Substitutions in a nanobody against an Afipia ribonucleoside-diphosphate reductase

The starting design is a 125-residue nanobody modelled against ribonucleoside-diphosphate reductase from Afipia, possibly a single domain of it. All structures and changes in binding here come from computation, not measurement.

Target: MTRQRLPNRRFNETFEFQHAGVNFTASYGRDDGGKIKELFLSGGKAGSVIEAMMSDASTSISIALQSGVKPHELAHSMVRNPDGQPASPLGVVLDDMVMG

Starting design: EVQLVESGGGLVEAGGSLRLSCVASGLTVDDYSMAWFRQVPGQEREFVSHINARLGNTYYADSVKGRFTISRDNAKNAMYLQMNELKPDDTAVYYCAAARGILVPRRDPNRYDFWGQGTQVTVSS

Co-folded model of the target and the binder:
């Protein structure tokens, strides 16, 4: 699979949500066909190693999506709590991409 | 098919309270992001409150924050808006709305696929 970068990067929508009592912001980038190919996810705790890891994870997910990996493949690989809900904010966002 | 039915509107004096209900059929309220919008004749629909699908995070317009509370009851397949400390400026037709997805652009009425018929709330001074 060949990575297809988004032409003329655009952020259409920004979403705020809480996970485990922490605030997060997600932004989706879509291609011309409306498929999400880019993700930016940041946490509410600025300057932390966790914020840096989330930025790197978002970049890694974006590269995967641009290389033809489907959102449901990524979502199925995420860690879940015993109740079946996502254990991380990345899982929340990927489940959202699958739901639609 | 999908139906959202609002109830609980009416006439109330300023400072009073009302509780709006939105009962759903054809969808499960926990699986949809849901919202209340309101509209004054001649104006665009105004965002009031939102609750995420499954996560249950709640969001409010600044004008209602601290006075209104959105909630849902999965057993009754219903969403509610508790409105306290009502002001004349709260007079409007209130609509419930539903959208697929957990993360929905909550203030954009065009993102919501299903709407109720609306219920009139009138707050007198």
């Amino acid at each position: 699979m060949t990575r297809q970068r988004l032409p003329n990067r655009r952020f259409n929508e920004t979403f705020e949500f809480q996970h485990a009592g922490v605030n997060f912001t997600a932004s989706y980038g879509r291609d011309d066909g409306g498929k999400i190919k880019e993700l930016f996810l940041s946490g509410g705790k600025a300057g932390s190693v966790i914020e840096a890891m989330m930025s790197d994870a978002s970049t890694s997910i974006s590269i995967a999506l641009q290389s033809g990996v489907k959102p449901h493949e990524l979502a199925h690989s995420m860690v879940r709590n015993p109740d079946g809900q996502p254990a991380s904010p990345l899982g929340v966002v990927l489940d959202d991409m699958v739901m639609g | 098919e999908v139906q959202l039915v609002e109830s609980g509107g009416g006439l109330v004096e300023a400072g009073g309270s009302l509780r709006l209900s939105c009962v759903a059929s054809g969808l499960t309220v926990d699986d949809y992001s849901m919202a209340w919008f309101r509209q004054v004749p001649g104006q665009e629909r105004e965002f009031v409150s939102h609750i995420n699908a499954r996560l249950g995070n709640t969001y409010y317009a600044d004008s209602v924050k601290g006075r209104f509370t959105i909630s849902r009851d999965n057993a009754k397949n219903a969403m509610y808006l508790q409105m306290n400390e009502l002001k004349p400026d709260d007079t409007a037709v209130y609509y419930c709305a539903a959208a697929r997805g957990i993360l929905v652009p909550r203030r954009d009425p065009n993102r919501y696929d299903f709407w109720g018929q609306g219920t009139q709330v009138t707050v007198s001074s």

Numbering runs sequentially along each chain, without an antibody scheme, and substitutions always belong to the binder.

In CDR3, Ile102 rests against the target's helical Asp95, Asp96 and Met99, and Leu103 against its Phe15, Phe17 and Asp96. Both hydrogen-bond to Asp96 through their backbones, while Pro105 lies on Phe15. In CDR2, Leu55 meets target Val92, and Asn57 and Tyr59 hydrogen-bond to a target strand at the backbones of Gln18 and Glu16, respectively. This design is the first running best.

Step 1. The p.Gly101Gln variant, set against the running best, is predicted to be a far weaker binder. CDR3 Gly101 only grazes target Asp96 and Met99, yet with glutamine the binder finds no reliable placement. The loop may lack room for a side chain here, or need a backbone shape that glycine adopts most easily.

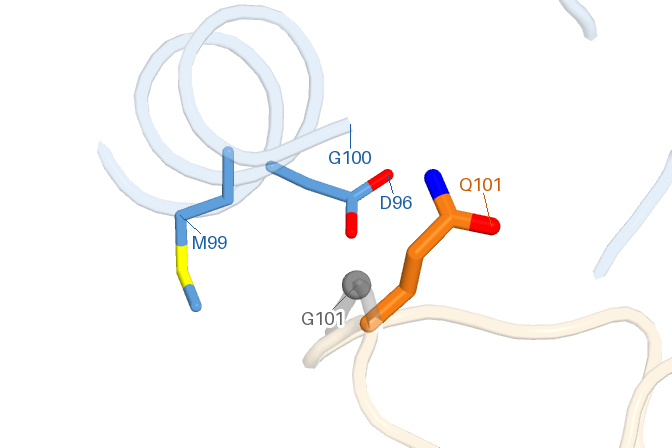
p.Gly101Gln beside target Asp96, Met99 and Gly100, with the old side chain gray, the new one orange and target residues blue. In every panel, a dashed line is a polar contact in that particular model; the description keeps to bonds found in a majority of the models.

Step 2. Applied to this binder, p.Asp31Glu + p.Leu55Ile + p.Arg106Phe is predicted to be beneficial. The local contacts hardly change: position 31 in CDR1 still brushes target Met99, position 55 sits on Val92, and position 106 in CDR3 skims Glu16. Elsewhere, binder Leu103 reaches target Val93, binder Arg111 gains a salt bridge with Glu13, and the Tyr59 hydrogen bond shifts from Glu16 to Gln18. The binder may be settling more snugly, though this step cannot assign the credit. All three substitutions carry forward.

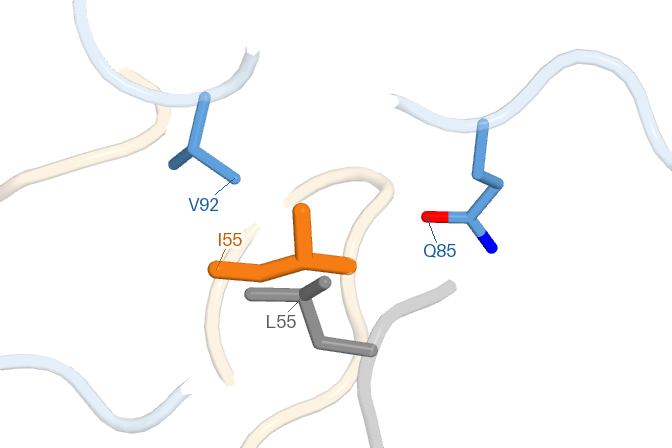
p.Leu55Ile beside target Gln85 and Val92.

Step 3. Variant p.Val29Phe + p.Asn110Asp gives a predicted affinity gain. CDR3 Asn110 has no lasting target contact, whereas aspartate forms a salt bridge with target Arg9 and hydrogen-bonds through its backbone to Arg3. Binder Glu31 and Arg100 also close onto target Met99. An acid suits this arginine-rich stretch, but CDR1 position 29, off the interface with either residue, could contribute indirectly. Both substitutions join the running best.

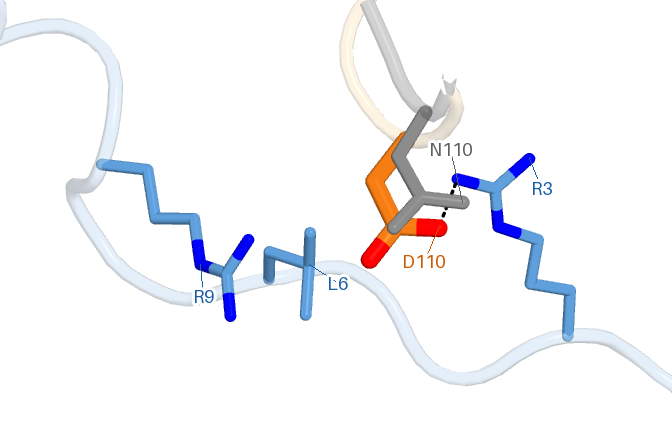
p.Asn110Asp beside target Arg3, Leu6 and Arg9.

Step 4. The p.Arg107Lys + p.Arg111Lys + p.Tyr112Arg variant is a weaker predicted binder than the running best. In CDR3, Lys107 loses arginine's salt bridge with target Glu16. Lys111 keeps the bridge to Glu13 but no longer lies against the like-charged Arg10, and Arg112 gives up tyrosine's faint contact with Arg3. Binder Asn57 also stops packing against target Gln18. Charge alone may not replace arginine's reach and broad hydrogen-bonding tip.

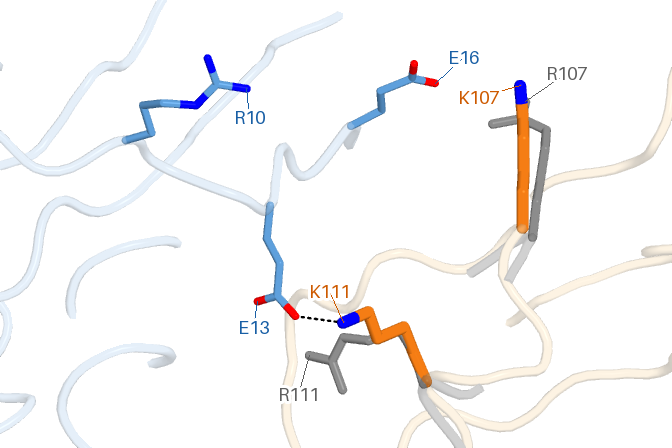
p.Arg111Lys and p.Arg107Lys with target Arg10, Glu13 and Glu16.

Step 5. In this binder, p.Tyr59Leu + p.Gly101Ser is predicted to be strongly detrimental, and no convincing complex emerges. Tyr59 in the running best now only skims target Glu16, Phe17 and Gln18, and Gly101 is similarly light on Asp96 and Met99. Losing glycine could be enough, as in step 1, but the leucine's share is unknown.

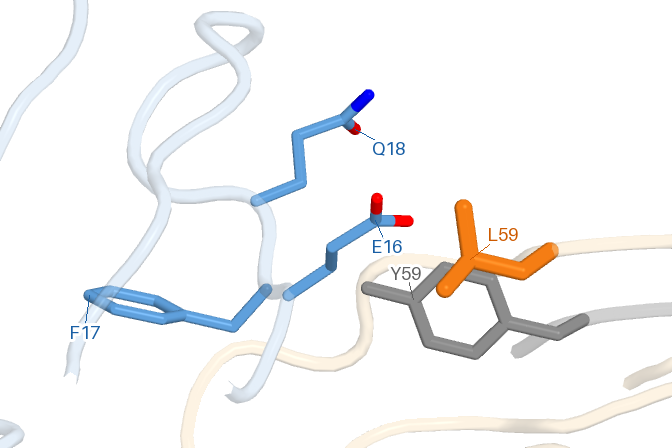
p.Tyr59Leu beside target Glu16, Phe17 and Gln18.

Step 6. Variant p.Arg100Asn + p.Asp113Ser brings a predicted affinity loss. CDR3 Arg100 lies along target Met99 and hydrogen-bonds to its backbone, while Asp113 pairs with target Arg10. Neither shorter, uncharged replacement holds a contact. Binder Tyr59 gains packing with target Phe17, but binder Glu31, Asn57 and Arg111 lose theirs with Met99, Gln18 and Glu13, respectively. The loosening seems to spread beyond the substituted sites.

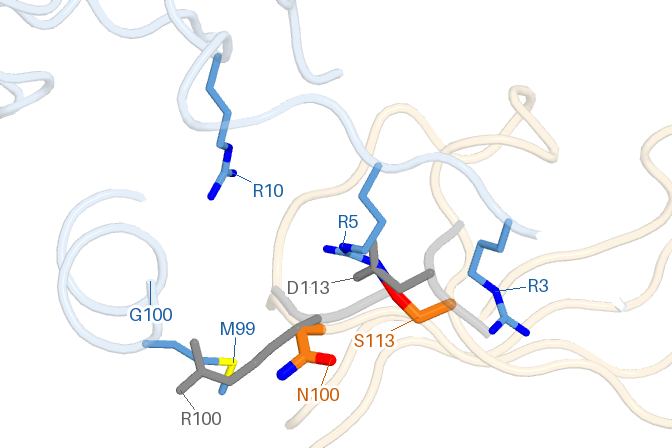
p.Arg100Asn and p.Asp113Ser with target Arg3, Arg5, Arg10, Met99 and Gly100.

Step 7. Against the running best, the p.Pro105Lys + p.Asp110His variant is expected to bind far more weakly. It has no dependable binding position. The substitutions remove a rigid proline ring from target Glu13 and Phe15, along with an acid paired to target Arg9. Either loss could matter.

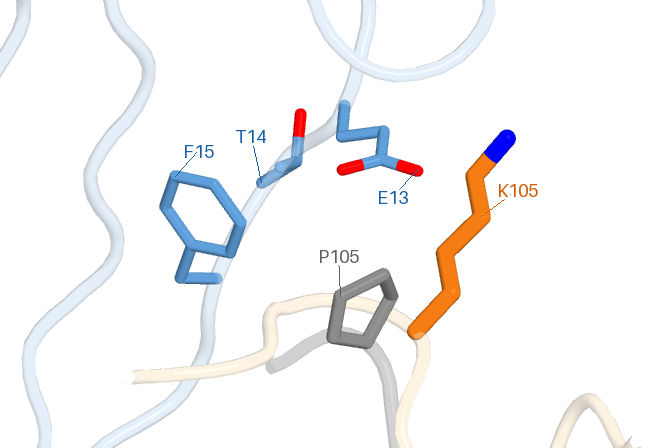
p.Pro105Lys laid onto the earlier design's pose, beside target Glu13, Thr14 and Phe15.

Step 8. Applied alone, p.Ile55Leu is predicted to be detrimental. This return to the starting CDR2 residue keeps the contact with target Val92, but binder Arg100 loses its packing against Met99. The two side chains are equal in size, so isoleucine's branch near the backbone may give the better fit. The result supports a contribution from Ile55 in step 2.

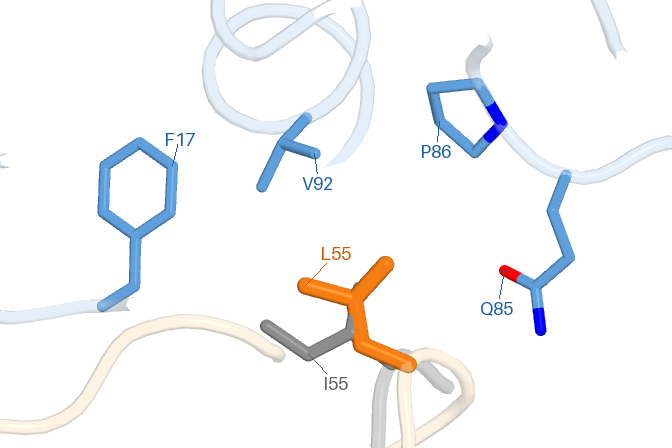
p.Ile55Leu beside target Phe17, Gln85, Pro86 and Val92.

Step 9. Variant p.Tyr59Asn + p.Tyr112Asp shows a large predicted affinity loss, with no credible placement on the target. Both tyrosines make only glancing contacts, Tyr59 with the target's Glu16 to Gln18 strand and Tyr112 with its Arg3. Those contacts do not explain so large a drop. One or both rings may help support the binder's own loops.

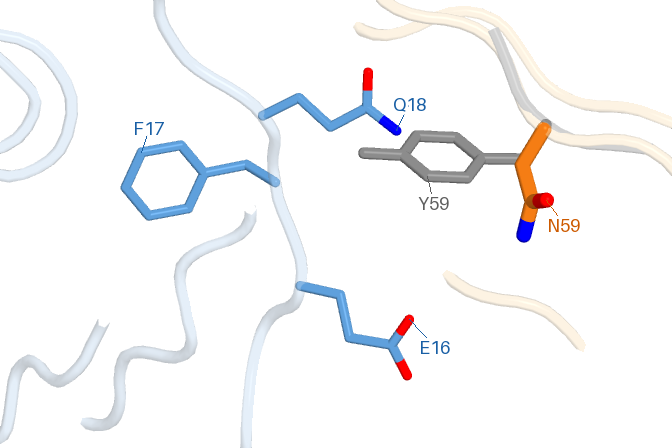
p.Tyr59Asn laid onto the earlier design's pose, beside target Glu16, Phe17 and Gln18.

Step 10. The p.Pro105Leu variant is modelled as a far weaker binder than the running best. Proline nestles against target Glu13 and Phe15, while the leucine variant cannot be placed with confidence. Since a hydrophobic replacement fares like the lysine-containing variant, proline's compact ring or its restraint of the CDR3 backbone probably matters.

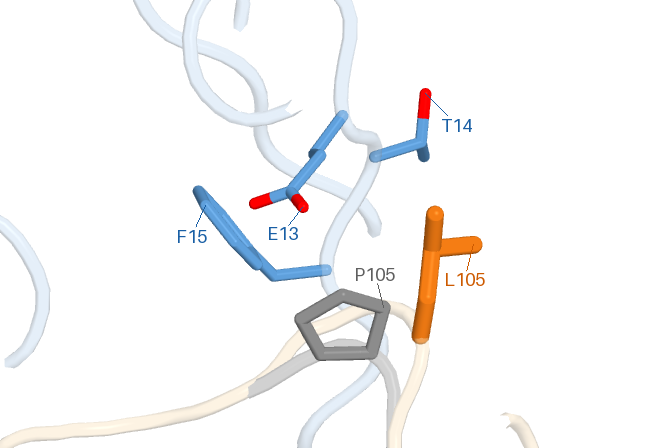
p.Pro105Leu laid onto the earlier design's pose, beside target Glu13, Thr14 and Phe15.

Step 11. For this binder, p.Glu31Ser + p.Arg54Leu + p.Ile102Leu is predicted to be highly detrimental, leaving the complex uncertain. Glu31 in CDR1, Arg54 in CDR2 and Ile102 in CDR3 all press on target Met99, and Ile102 also covers Asp95 and Asp96. Changing them together probably disrupts the enclosure around the methionine, though no single substitution can be blamed.

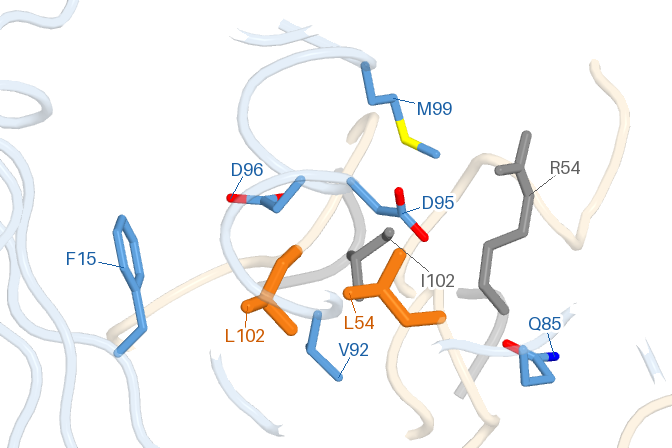
p.Ile102Leu and p.Arg54Leu laid onto the earlier design's pose, with target Gln85, Asp95, Asp96 and Met99 among the residues drawn.

Step 12. Variant p.Phe106Tyr yields a predicted affinity loss. Either CDR3 ring only brushes target Glu16, and the added hydroxyl finds no hydrogen bond to the target. Binder Asn57 loses its packing against target Gln18, which hints at a small shift, but the local contacts offer no explanation.

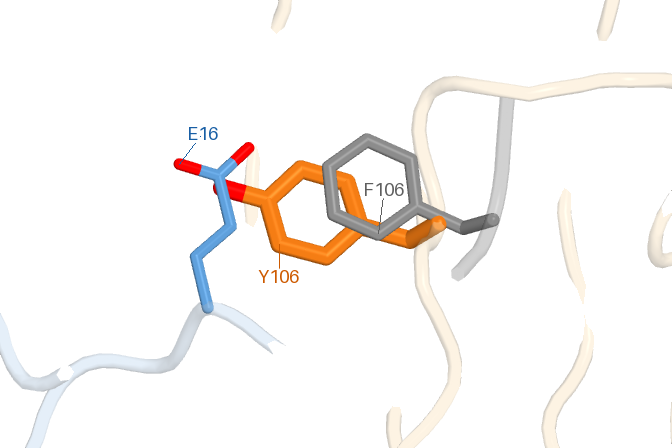
p.Phe106Tyr beside target Glu16.

Step 13. The p.Arg54Leu + p.Arg111Ser variant is expected to be a much weaker binder than the running best. Leu54 retains the backbone hydrogen bond to target Gln85 but loses Met99. Ser111 touches target Arg9, giving up arginine's packing against Arg10 and Glu13 and its salt bridge with Glu13. Relief from the like charge of Arg10, and closer contact between binder Phe106 and target Glu16, apparently cannot compensate.

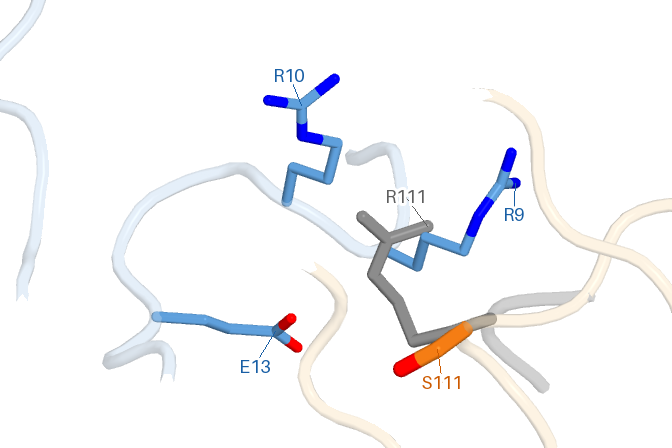
p.Arg111Ser beside target Arg9, Arg10 and Glu13.

Step 14. Introducing p.Gly101Tyr + p.Phe106His is predicted to be very detrimental to binding. The original residues lie lightly on the target, Gly101 by Asp96 and Met99 and Phe106 by Glu16, and the variant has no trustworthy placement. A bulky ring replacing glycine is the likely problem, although histidine may add to it.

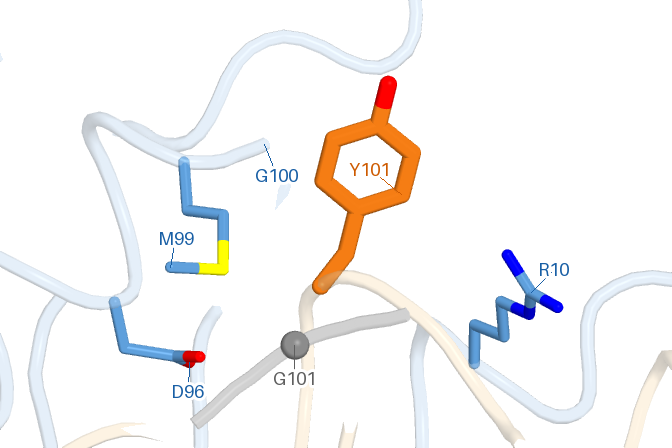
p.Gly101Tyr laid onto the earlier design's pose, beside target Arg10, Asp96, Met99 and Gly100.

Step 15. Variant p.Tyr59His produces a predicted affinity gain. Like tyrosine, histidine only skims target Glu16, Phe17 and Gln18, so the contacts do not reveal why. A smaller polar ring may suit this strand while keeping a flat shape that leucine and asparagine lack, though those were tried only in combinations. His59 is carried into the running best.

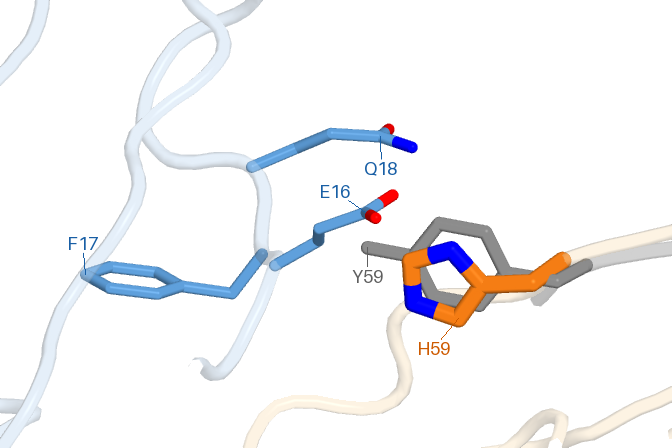
p.Tyr59His beside target Glu16, Phe17 and Gln18.

Step 16. Compared with the new running best, the p.Arg107His variant is a far weaker predicted binder. Histidine, shorter and mostly uncharged, loses the salt bridge with target Glu16 and makes no stable contact in its place. Binder Arg54 also loses its backbone hydrogen bond to target Gln85, and Pro105 its packing against Glu13. Together with the lysine in step 4, this suggests that arginine's reach and charge help anchor CDR3.

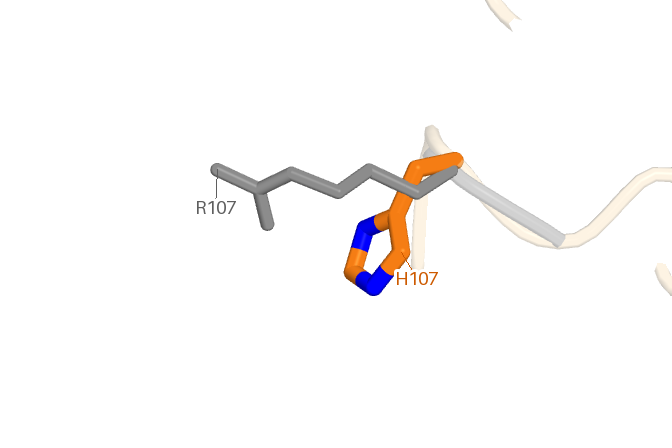
p.Arg107His, with the old binder laid onto the new pose and no target residue close enough to be drawn.

Step 17. Applied together, p.Arg54Met + p.Asn57Trp + p.Gly101Tyr is predicted to be severely detrimental, and no reliable complex forms. Arg54 normally rests on target Met99, and Asn57 hydrogen-bonds to the Gln18 backbone, a bond that bulky tryptophan is unlikely to reproduce. With Gly101 also replaced, the individual effects cannot be separated.

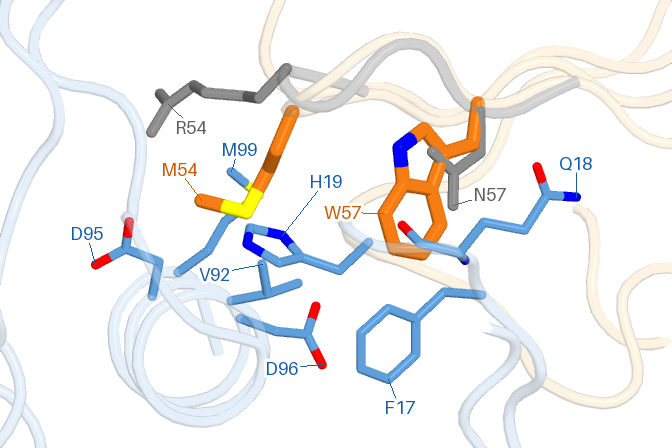
p.Asn57Trp and p.Arg54Met laid onto the earlier design's pose, with target Phe17, Gln18, His19 and Met99 among the residues drawn.

Step 18. Variant p.Ile55Leu, now alongside His59, gives a predicted affinity loss. Leucine reaches target Phe17 as well as Val92, so the contacts alone would suggest the opposite. As in step 8, side-chain shape seems more important than how much of the target it touches.

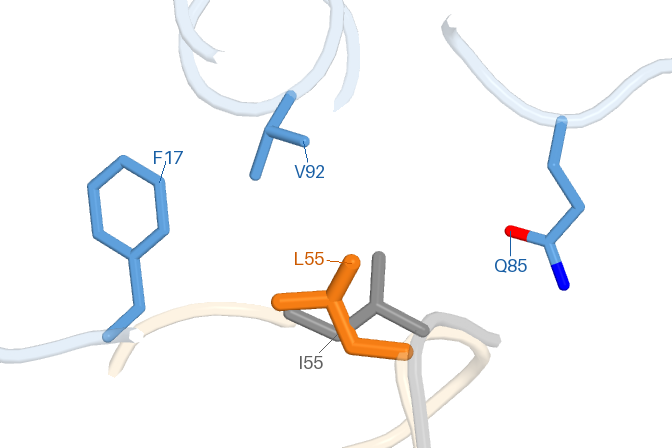
p.Ile55Leu beside target Phe17, Gln85 and Val92.

Step 19. The p.Ile55Val variant is predicted to be a weaker binder than the running best. Valine keeps the branch near the backbone but is one carbon shorter, and only grazes target Gln85 and Val92. Isoleucine appears to supply both the shape and the length that suit Val92.

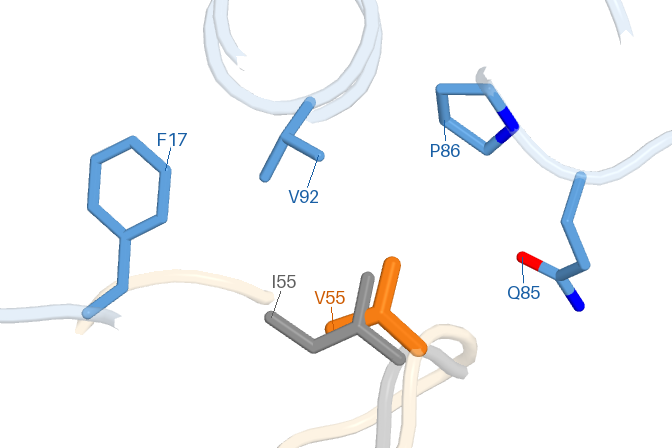
p.Ile55Val beside target Phe17, Gln85, Pro86 and Val92.

The best design overall comes from step 15 and carries p.Val29Phe + p.Asp31Glu + p.Leu55Ile + p.Tyr59His + p.Arg106Phe + p.Asn110Asp. It is predicted to bind far better than the start, with moderate confidence in the modelled interface.

Final design: EVQLVESGGGLVEAGGSLRLSCVASGLTFDEYSMAWFRQVPGQEREFVSHINARIGNTHYADSVKGRFTISRDNAKNAMYLQMNELKPDDTAVYYCAAARGILVPFRDPDRYDFWGQGTQVTVSS

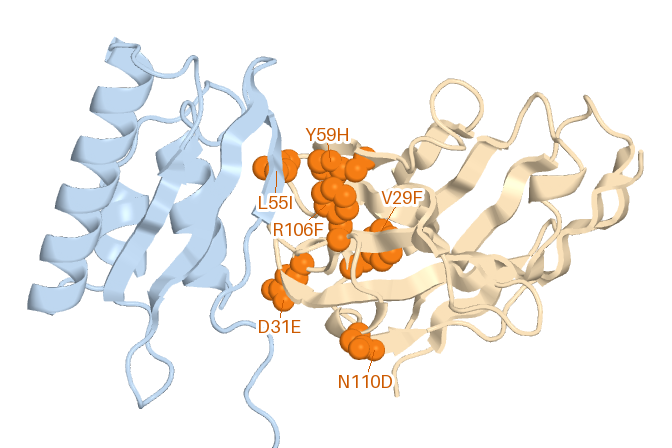
The whole final complex, with the target pale blue, the binder pale orange and side chains that differ from the start as orange spheres.

Against this target, the predictions favor a closely fitted hydrophobic center. Binder Ile102 and Leu103 cover the target's helix and neighboring Phe15 and Phe17, with their backbones bonded to Asp96. Glycine at 101 and proline at 105 appear to maintain that fit. Target Val92 is best served by isoleucine at 55, and Met99 by the long side chains of binder Glu31, Arg54 and Arg100, although those three were changed only in combinations.

Around this center, the predictions favor complementary charges: binder Arg107 for target Glu16, Arg111 for Glu13, and Asp108 and Asp110 for Arg9, with Asp108 untested by substitution. Along the target strand, binder Asn57 supplies a hydrogen bond to the Gln18 backbone, histidine is preferred to tyrosine at 59, and phenylalanine to tyrosine at 106. The changes to avoid are adding a side chain at 101, replacing Pro105, shortening the interface arginines, and assuming that a similar residue or a lightly touching position can be swapped without cost.